The target is a four helix bundle protein from Hymenobacter.

Target sequence: MANGGAKADNPVVRLSFELALAVLAYVEELEAGRRYVVARQLLRCGTSVGANVREAQHAESRADFVHKCKIAAKEAEETDYWLQLYQHAPAYPTPPAPLTETLLSVRRLLARIIISSKANAA

Starting antibody Fv, with its heavy chain (HC) and light chain (LC) each numbered sequentially: VH: QVQLVQSGAEVKKPGASVKVSCKASGYTFTNYYMNWMRQAPGQGLEWMGWINPYVGFKTYADKFQGRVTFTLDTSISTAYMELSRLRSDDTAVYYCARLVPLKDTRYADKWGQGTLVTVSS VL: DVVMTQSPLSLPVTLGQPASISCRSSQSLLDDFGEISLHWYLQKPGQSPQLLIYLASNRAWGVPDRFSGSGSGTDFTLKISRVEAEDVGVYYCMQSSLFSITFGQGTKLEIK

In silico complex, binder last:
Amino acid sequence: MANGGAKADNPVVRLSFELALAVLAYVEELEAGRRYVVARQLLRCGTSVGANVREAQHAESRADFVHKCKIAAKEAEETDYWLQLYQHAPAYPTPPAPLTETLLSVRRLLARIIISSKANAA
Amino acid sequence: QVQLVQSGAEVKKPGASVKVSCKASGYTFTNYYMNWMRQAPGQGLEWMGWINPYVGFKTYADKFQGRVTFTLDTSISTAYMELSRLRSDDTAVYYCARLVPLKDTRYADKWGQGTLVTVSS
Amino acid sequence: DVVMTQSPLSLPVTLGQPASISCRSSQSLLDDFGEISLHWYLQKPGQSPQLLIYLASNRAWGVPDRFSGSGSGTDFTLKISRVEAEDVGVYYCMQSSLFSITFGQGTKLEIK
Repeated sequence: MANGGAKADNPVVRLSFELALAVLAYVEELEAGRRYVVARQLLRCGTSVGANVREAQHAESRADFVHKCKIAAKEAEETDYWLQLYQHAPAYPTPPAPLTETLLSVRRLLARIIISSKANAA
Repeated sequence: QVQLVQSGAEVKKPGASVKVSCKASGYTFTNYYMNWMRQAPGQGLEWMGWINPYVGFKTYADKFQGRVTFTLDTSISTAYMELSRLRSDDTAVYYCARLVPLKDTRYADKWGQGTLVTVSS
Repeated sequence: DVVMTQSPLSLPVTLGQPASISCRSSQSLLDDFGEISLHWYLQKPGQSPQLLIYLASNRAWGVPDRFSGSGSGTDFTLKISRVEAEDVGVYYCMQSSLFSITFGQGTKLEIK
């Protein structure tokens, strides 16, 4: 199992991967309801979080690392916007807590990483 | 009414495996994590890990990594914990618990009744 | 890993008297966002643990108001204002993070 709690993975990498899996599962629910355009939008932003986190692990400098984390953070904010819309749209499946709470934790963790990286660069 | 009902007590020999089931009812199974813990006789609580039943993503405590496996059957709202290569110090009551995800924390708000696993030669 | 240390480990109390249980963590449980990841459980004799307090100070549903939790940072306290017979059992503090859970050793509360 590639995601079985190995010590080598750092928290934001592990959590953003769990988020990506939850986005995939929710996109399948949207597609079952024939909401293909919405599903495609969510899939892109929701999985881009982890993709950018993974890319940041290979950053060429601290500034590059911060930049890639900021991109991941922006994708996480867009994902949050869409999920909040679905929570308030009566015809949409309600996003489950493992999706919304994982997203919240990813957003907070990225914010801490960005703040900490900028402070150390000063 | 939220219930977690675990499988019955087991007696095992060293080197064997045990699989404990935890059947959930009264709530949406995929909306909460499923937590696994154990308690050796006369001892405190020890965390084994959890599983996200919406996606099957697992987190194992370091001590049990390589010996424990969490699985699910979402069609019957049931979680499973399998512990392999049993030793006598694995004798314990094993608990499942529903784990509430809240931001960066998780807390167990409902517990199963426990499953005694006795490992003896 | 975060180490959770409870004191006392054994707590004999006279019925009707107050009780206080301390829990100390090896690192702060208060994060930059003001969240405290500390919870209290009671395991009555022969029973599964049950949630008493979550997020350091919030009583779980159905928990009597004689139970209160307080603390921040690394030092936390569970108080029982007036101990009753049904309060007998082992009390555990628990911390959780995004990837792990640790428990204190437990405090066995007994009636003298």

All structures and binding effects here are model predictions, and experiments might show something different.

True or false: HC K58I, which replaces a CDR-H2 lysine that only grazes target Asn3, boosts predicted affinity? False; it stays about level. The isoleucine makes no steady contact with the target, and the lysine probably had little to lose. The starting design remains the incumbent.

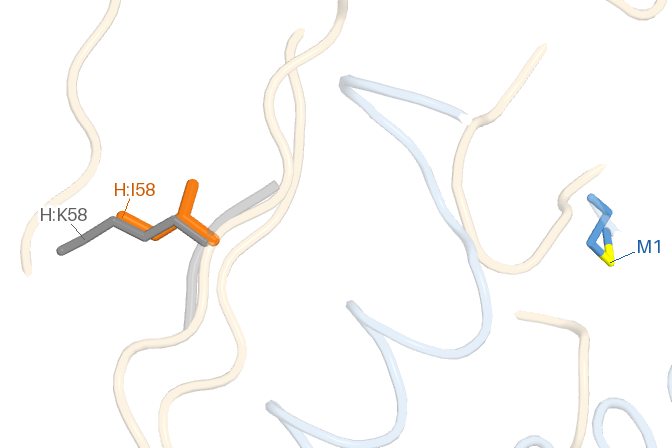
HC K58I is shown with target Met1, with the old side chain in gray, the new one in orange and the target residue in blue. Only one of the repeated predictions is pictured each time, with dashes for its possible hydrogen bonds; the text goes by what most predictions agree on, which may be fewer bonds.

HC Tyr54 rests against target Ala22, Ala25, Tyr26 and Pro96, and hydrogen bonds to Glu29 and the Tyr26 backbone. HC Phe57 covers target Asn3, Phe17, Glu18 and Leu21. Does HC Y54M/F57N give the target a stronger partner? No, a far weaker one is predicted. The pose shifts, with the methionine lying against target Ala22, Pro96, Pro98 and Leu99 and the asparagine just brushing Glu18. Losing both rings and the tyrosine's hydrogen bonds is the likely cost, though neither substitution can be singled out.

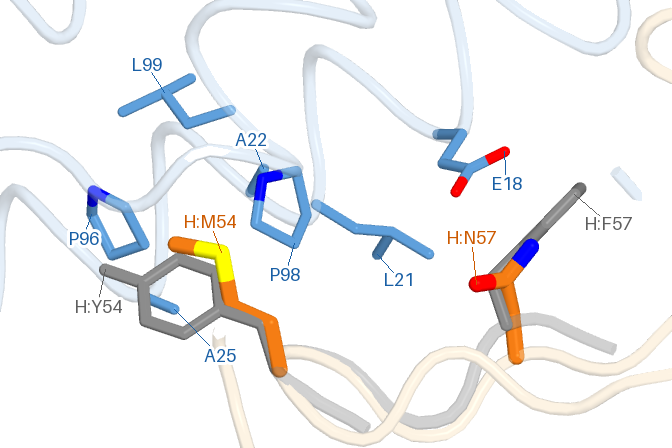
HC Y54M/F57N is shown with target Glu18, Leu21, Ala22, Ala25, Pro96, Pro98 and Leu99.

In CDR-L1, LC Phe33 leans on target Arg108. Is the effect of LC F33L on computed affinity positive, negative or null? Essentially null, so the incumbent stays. Leucine also lies against Arg108, suggesting that another sizeable hydrophobic side chain can do this job. Elsewhere, HC Asp104 and LC Asp31 gain salt bridges to that arginine, while LC Phe99 loses touch with target Arg14.

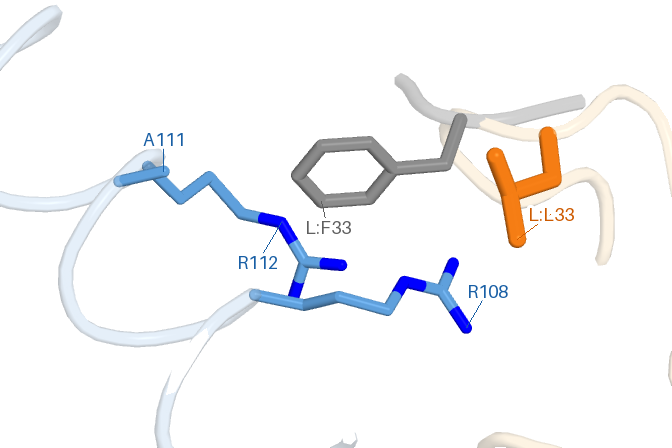
LC F33L is shown with target Arg108, Ala111 and Arg112.

HC Thr59 scarcely reaches target Arg14. Does the HC T59Y candidate hold onto the target as well as before? No, it is predicted to hold on less well. The tyrosine does pack against Arg14, so the contacts don't explain the loss. Touching more of the target is no guarantee of a better design.

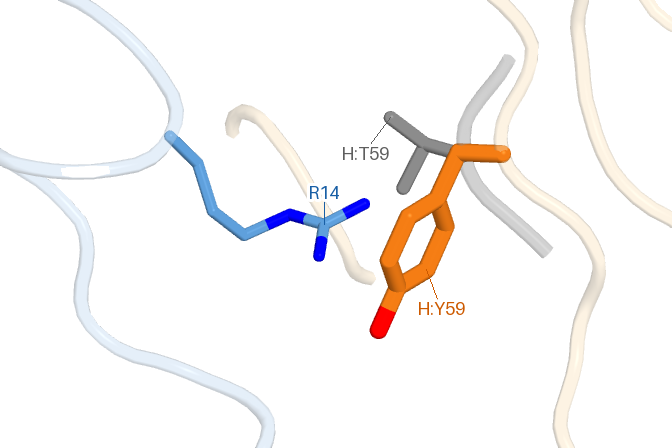
HC T59Y is shown with target Arg14.

HC Val55 sits against target Leu21 and Ala22, while HC Leu102, in CDR-H3, skims target Glu101. How does predicted binding shift, if at all, with HC V55S/L102N? Sharply downward. The candidate cannot be placed on the target with confidence, leaving no new contacts to read. A small polar serine plausibly suits the valine's hydrophobic patch poorly, but the asparagine may contribute too.

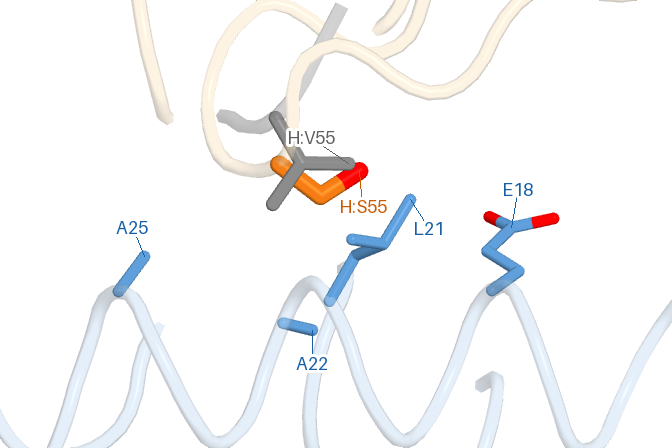
HC V55S is shown with target Glu18, Leu21, Ala22 and Ala25.

HC Y54W puts a larger ring in place of the tyrosine that spans target Ala22, Ala25, Tyr26, Glu29 and Pro96. True or false: this raises modelled affinity? False; it goes down. Tryptophan packs against target Ala22, Ala25, Glu29 and Pro96, but the hydrogen bonds to Glu29 and the Tyr26 backbone disappear. This single substitution suggests that the tyrosine's hydroxyl matters, and that extra aromatic surface cannot replace it.

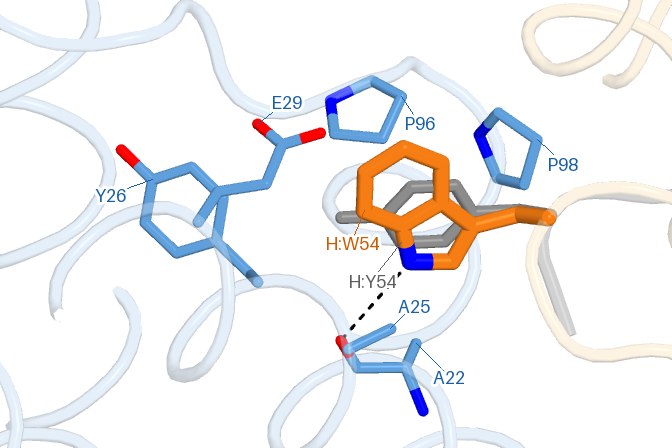
HC Y54W is shown with target Ala22, Ala25, Tyr26, Glu29, Pro96 and Pro98.

HC Thr30, in CDR-H1, lightly touches target Pro98, and HC Asp104, in CDR-H3, hydrogen bonds to target Ser105. Does HC T30M/D104W make a stronger partner than the incumbent? No, the prediction is a weaker one. The methionine still only grazes Pro98, while the tryptophan lies against target Arg108 without bonding to Ser105. Losing that bond, along with a negative charge near an arginine, could explain the drop, although the two substitutions are not tested apart.

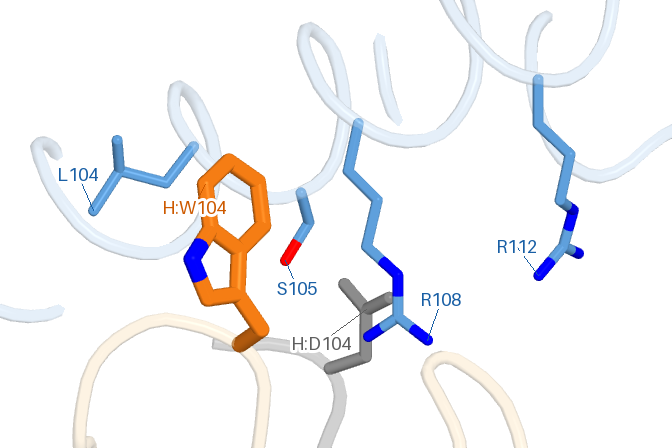
HC D104W is shown with target Leu104, Ser105, Arg108 and Arg112.

HC Leu102 has only glancing contact with target Glu101, and LC Glu35, in CDR-L1, has no steady contact at all. Is the predicted effect of HC L102K/LC E35D positive, negative or null? Positive, and this candidate becomes the incumbent. The lysine still only skims Glu101 and the aspartate finds no lasting partner, but HC Asp104 gains a salt bridge to target Arg108. A positive charge near Glu101 may help, or the loops may settle differently. That same bridge appeared with LC F33L without a benefit, so it is at best a partial explanation.

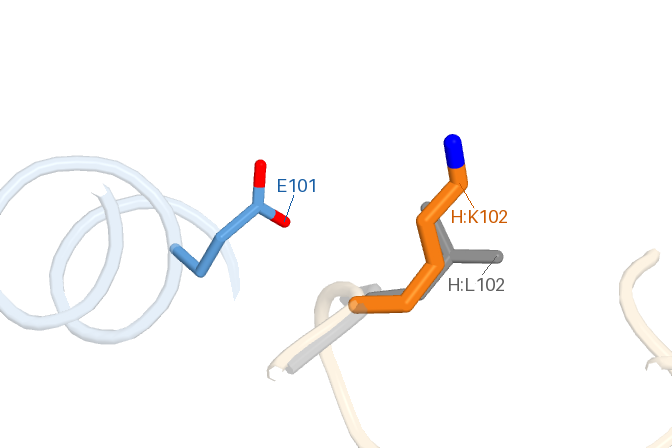
HC L102K is shown with target Glu101.

HC Lys58 now brushes target Arg14, while LC Ala56, in CDR-L2, has no stable contact with the target. Does the HC K58I/LC A56G candidate hold on as well as before? Yes, it is predicted to hold on even better, and both substitutions carry forward. The isoleucine likewise brushes Arg14 and the glycine stays out of steady contact, which leaves the gain unexplained. HC K58I alone made little difference earlier, so the glycine, the pairing or the changed background could be responsible.

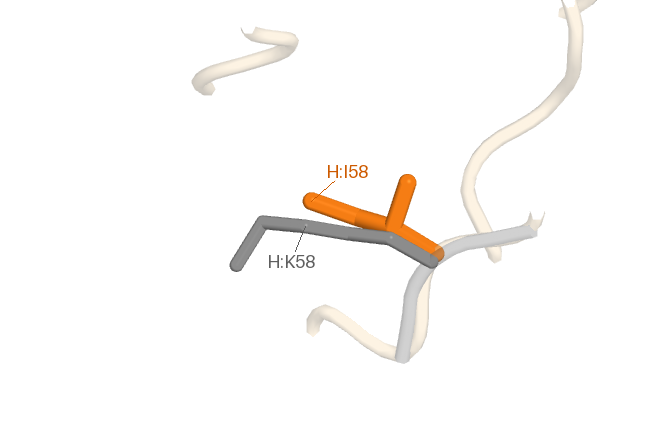
HC K58I is shown with no target residue close enough to draw.

HC Tyr54 still packs against target Ala22, Ala25 and Pro96 and bonds to Glu29 and the Tyr26 backbone, while LC Phe33 rests on target Arg108. Which way does computed binding move with HC Y54R/LC F33L? Steeply down, and no reliable bound structure emerges. Because LC F33L was tolerated in the starting design, suspicion falls on the arginine, a flexible, charged substitute for a ring lying on alanines and proline.

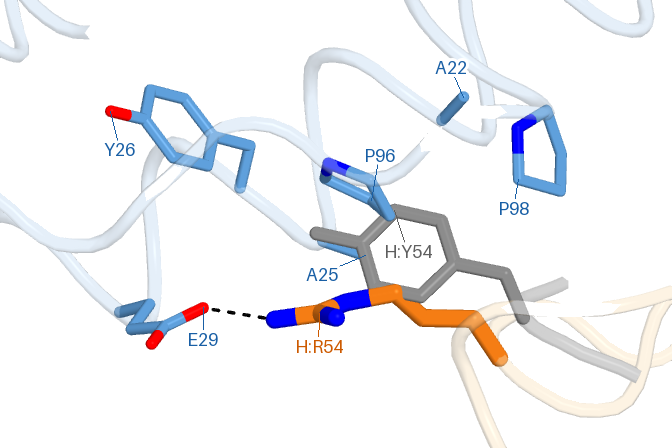
HC Y54R is shown with target Ala22, Ala25, Tyr26, Glu29, Pro96 and Pro98.

In CDR-L3, LC Leu98 contacts target Leu15 and Ser105, and LC Phe99 covers target Pro11 and Leu15. True or false: LC L98T/F99I improves predicted affinity? False; it falls. The threonine keeps only Leu15, and the isoleucine has no steady hold on the target. These smaller, beta-branched side chains probably cover the hydrophobic patch less well. Elsewhere, HC Phe57 picks up target Leu21, and HC Lys103 moves against target Arg108, bringing like charges together.

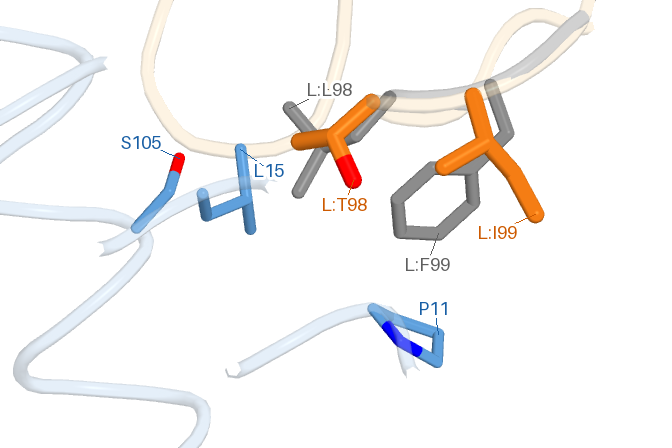
LC L98T/F99I is shown with target Pro11, Leu15 and Ser105.

HC Arg106 sits in CDR-H3 with no lasting target contact. Does HC R106K give the target a stronger partner? Yes, a stronger one is predicted, and it takes over as the incumbent. The lysine makes no steady contact either, but LC Phe33 now reaches target Arg112, while LC Leu98 lets go of target Ser105. The benefit seems indirect, perhaps arising from how the smaller charged group lets neighboring loops settle.

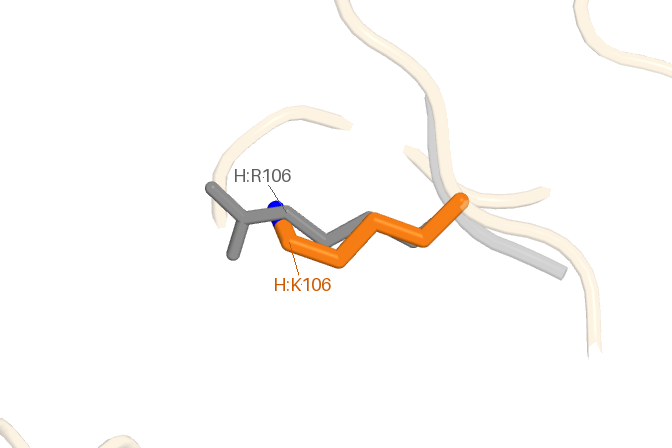
HC R106K is shown with no target residue near enough to draw.

HC Asp104 and LC Asp31 now each form salt bridges with target Arg108 and Arg112, and HC Asp104 also packs against and hydrogen bonds to target Ser105. Is the effect of HC D104M/LC D31Y on modelled affinity positive, negative or null? Negative. The methionine lies against Ser105 and Arg108, the tyrosine finds no stable contact, and LC Phe33 loses Arg112. Neutral side chains cannot form salt bridges, so the pair probably gives up a useful charge match with this basic stretch of helix.

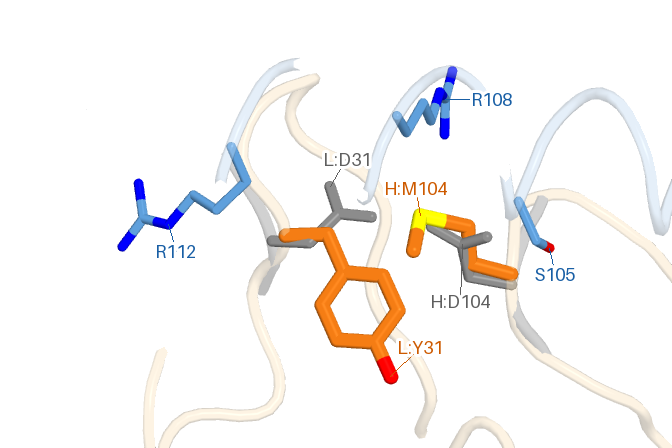
HC D104M/LC D31Y is shown with target Ser105, Arg108 and Arg112.

HC Asn52, in CDR-H2, hydrogen bonds to target Glu18. Does the HC N52W candidate keep as good a grip as the incumbent? No, its predicted grip is weaker. The tryptophan contacts target Glu18, Ala22, Pro98 and Leu99, and HC Pro101 gains contact with Pro98. However, the asparagine's bond is gone, HC Tyr33 loses its hydrogen bonds to target Glu18 and Thr102, and LC Asp31 loses its bridge to target Arg112. The bulky ring appears to disrupt a polar network worth more than the added packing.

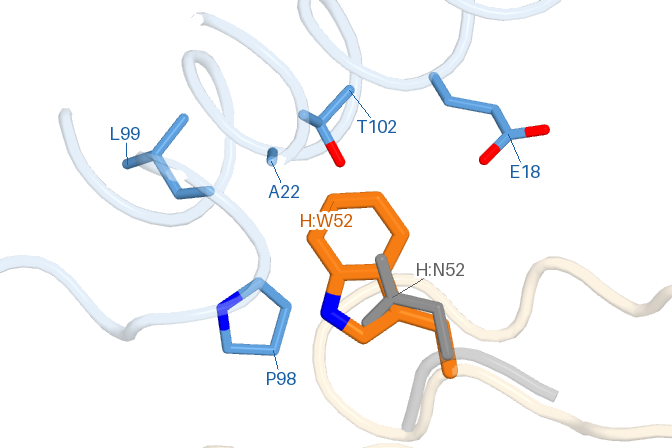
HC N52W is shown with target Glu18, Ala22, Pro98, Leu99 and Thr102.

HC Ile58 grazes target Ala2, Asn3 and Arg14, while LC Phe33 lies across target Arg108 and Arg112. How does predicted binding respond to HC I58N/LC F33G? It drops a long way. The asparagine's backbone hydrogen bonds to the backbone of target Ala2 and Gly4, but the glycine hardly meets Arg108. HC Lys103 gains contacts with target Ser105 and Arg108, while HC Asp104 stops packing against Ser105 and LC Asp31 loses its Arg112 bridge. Glycine removes the cover over the arginines and may loosen CDR-L1, though the asparagine could share the blame.

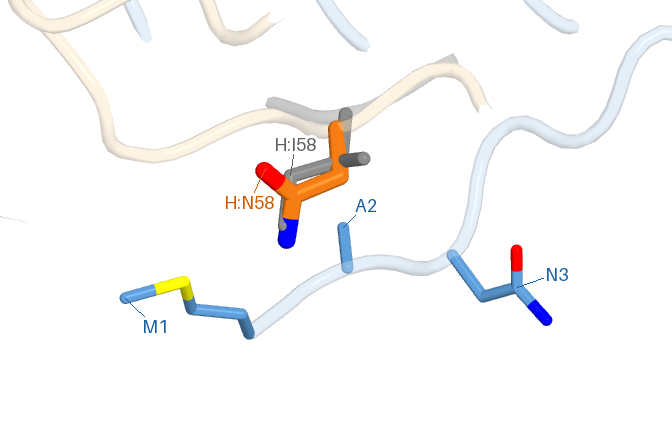
HC I58N is shown with target Met1, Ala2 and Asn3.

HC Y54R/LC F33V replaces both the tyrosine bonded to target Tyr26 and Glu29 and the phenylalanine covering target Arg108 and Arg112. True or false: expected affinity rises? False; it falls sharply. The new arginine touches target Ala25 and Pro96 and forms a salt bridge with Glu29, but misses Ala22 and Tyr26. The valine only skims Arg108, HC Lys103 crowds that like charge, and LC Asp31 loses its Arg112 bridge. The new salt bridge apparently cannot offset the combined losses at the two sites.

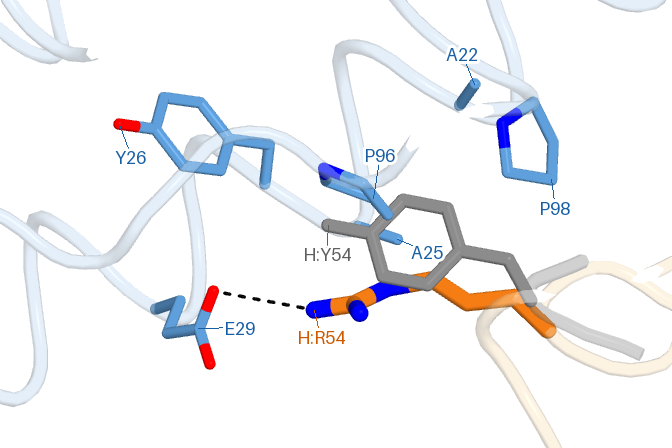
HC Y54R is shown with target Ala22, Ala25, Tyr26, Glu29, Pro96 and Pro98.

LC Phe33 rests on target Arg108 and Arg112, and LC Leu98 now nestles against target Leu15 and Leu109. Would LC F33L/L98D make a stronger partner? No, it is computed to be weaker. The new leucine keeps only Arg108 and the aspartate only Leu15. HC Asp104 and LC Asp31 gain packing against Arg108, but the bridges from LC Asp31 to Arg112 and from LC Asp35 to Arg108 break. Putting a charge against leucines is a likely cost. LC F33L may matter too, since it was tolerated before the phenylalanine had an Arg112 contact to lose.

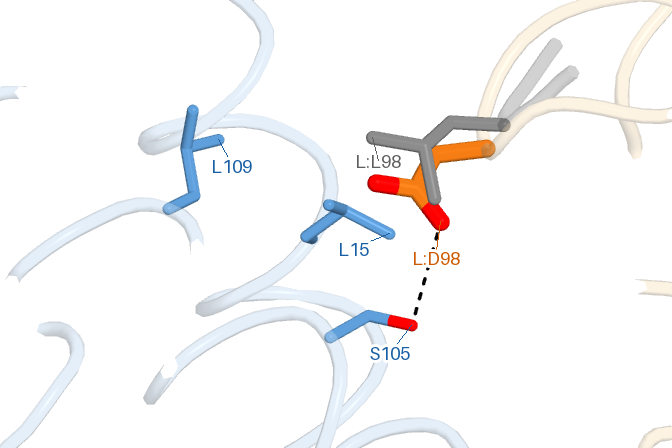
LC L98D is shown with target Leu15, Ser105 and Leu109.

The best design overall carries HC K58I/L102K/R106K and LC E35D/A56G. It is predicted to bind far better than the starting design, and its interface is modelled with confidence.

Final sequence: VH: QVQLVQSGAEVKKPGASVKVSCKASGYTFTNYYMNWMRQAPGQGLEWMGWINPYVGFITYADKFQGRVTFTLDTSISTAYMELSRLRSDDTAVYYCARLVPKKDTKYADKWGQGTLVTVSS VL: DVVMTQSPLSLPVTLGQPASISCRSSQSLLDDFGDISLHWYLQKPGQSPQLLIYLGSNRAWGVPDRFSGSGSGTDFTLKISRVEAEDVGVYYCMQSSLFSITFGQGTKLEIK

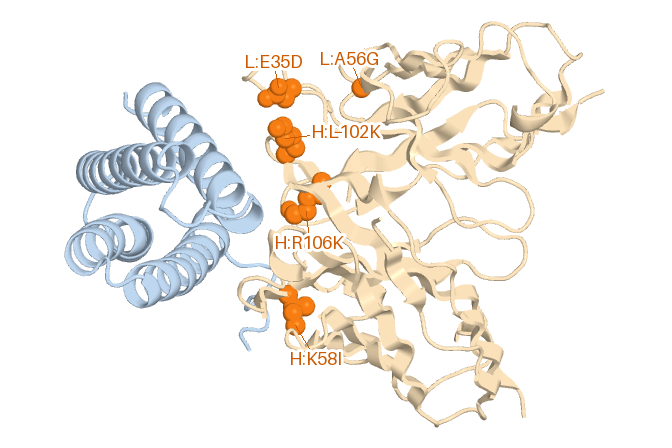
The final complex is shown with the target in pale blue, the binder in pale orange and the side chains that differ from the start as orange spheres.

So what does this target want from a binder? Along its helix from Phe17 to Glu29, the predictions favor hydrophobic packing combined with well-placed hydrogen bonds. Tyrosine at HC 54 supplies both, laying its ring on target Ala22, Ala25 and Pro96 while bonding to Glu29 and the Tyr26 backbone. HC Val55 and HC Phe57 add nonpolar cover, although the evidence for them comes from paired substitutions. HC 52 is best kept small and polar, so that it and HC Tyr33 can both bond to target Glu18.

Around target Arg108 and Arg112, the predictions favor negative charge beside a sizeable hydrophobic side chain. In the final design, HC Asp104 and LC Asp31, Asp32 and Asp35 provide the salt bridges, with LC Phe33 lying against both arginines. The patch formed by target Pro11, Leu15 and Leu109 suits large nonpolar residues such as LC Leu98 and LC Phe99.

The predictions argue against replacing HC Tyr54, forcing bulk into HC 52 or HC 59, neutralizing the aspartates that face the arginines, or making the hydrophobic contacts small or polar. The predicted gains all come from positions that had little or no direct contact when they were changed. The favored approach is to preserve the main contacts and adjust the loop residues around them.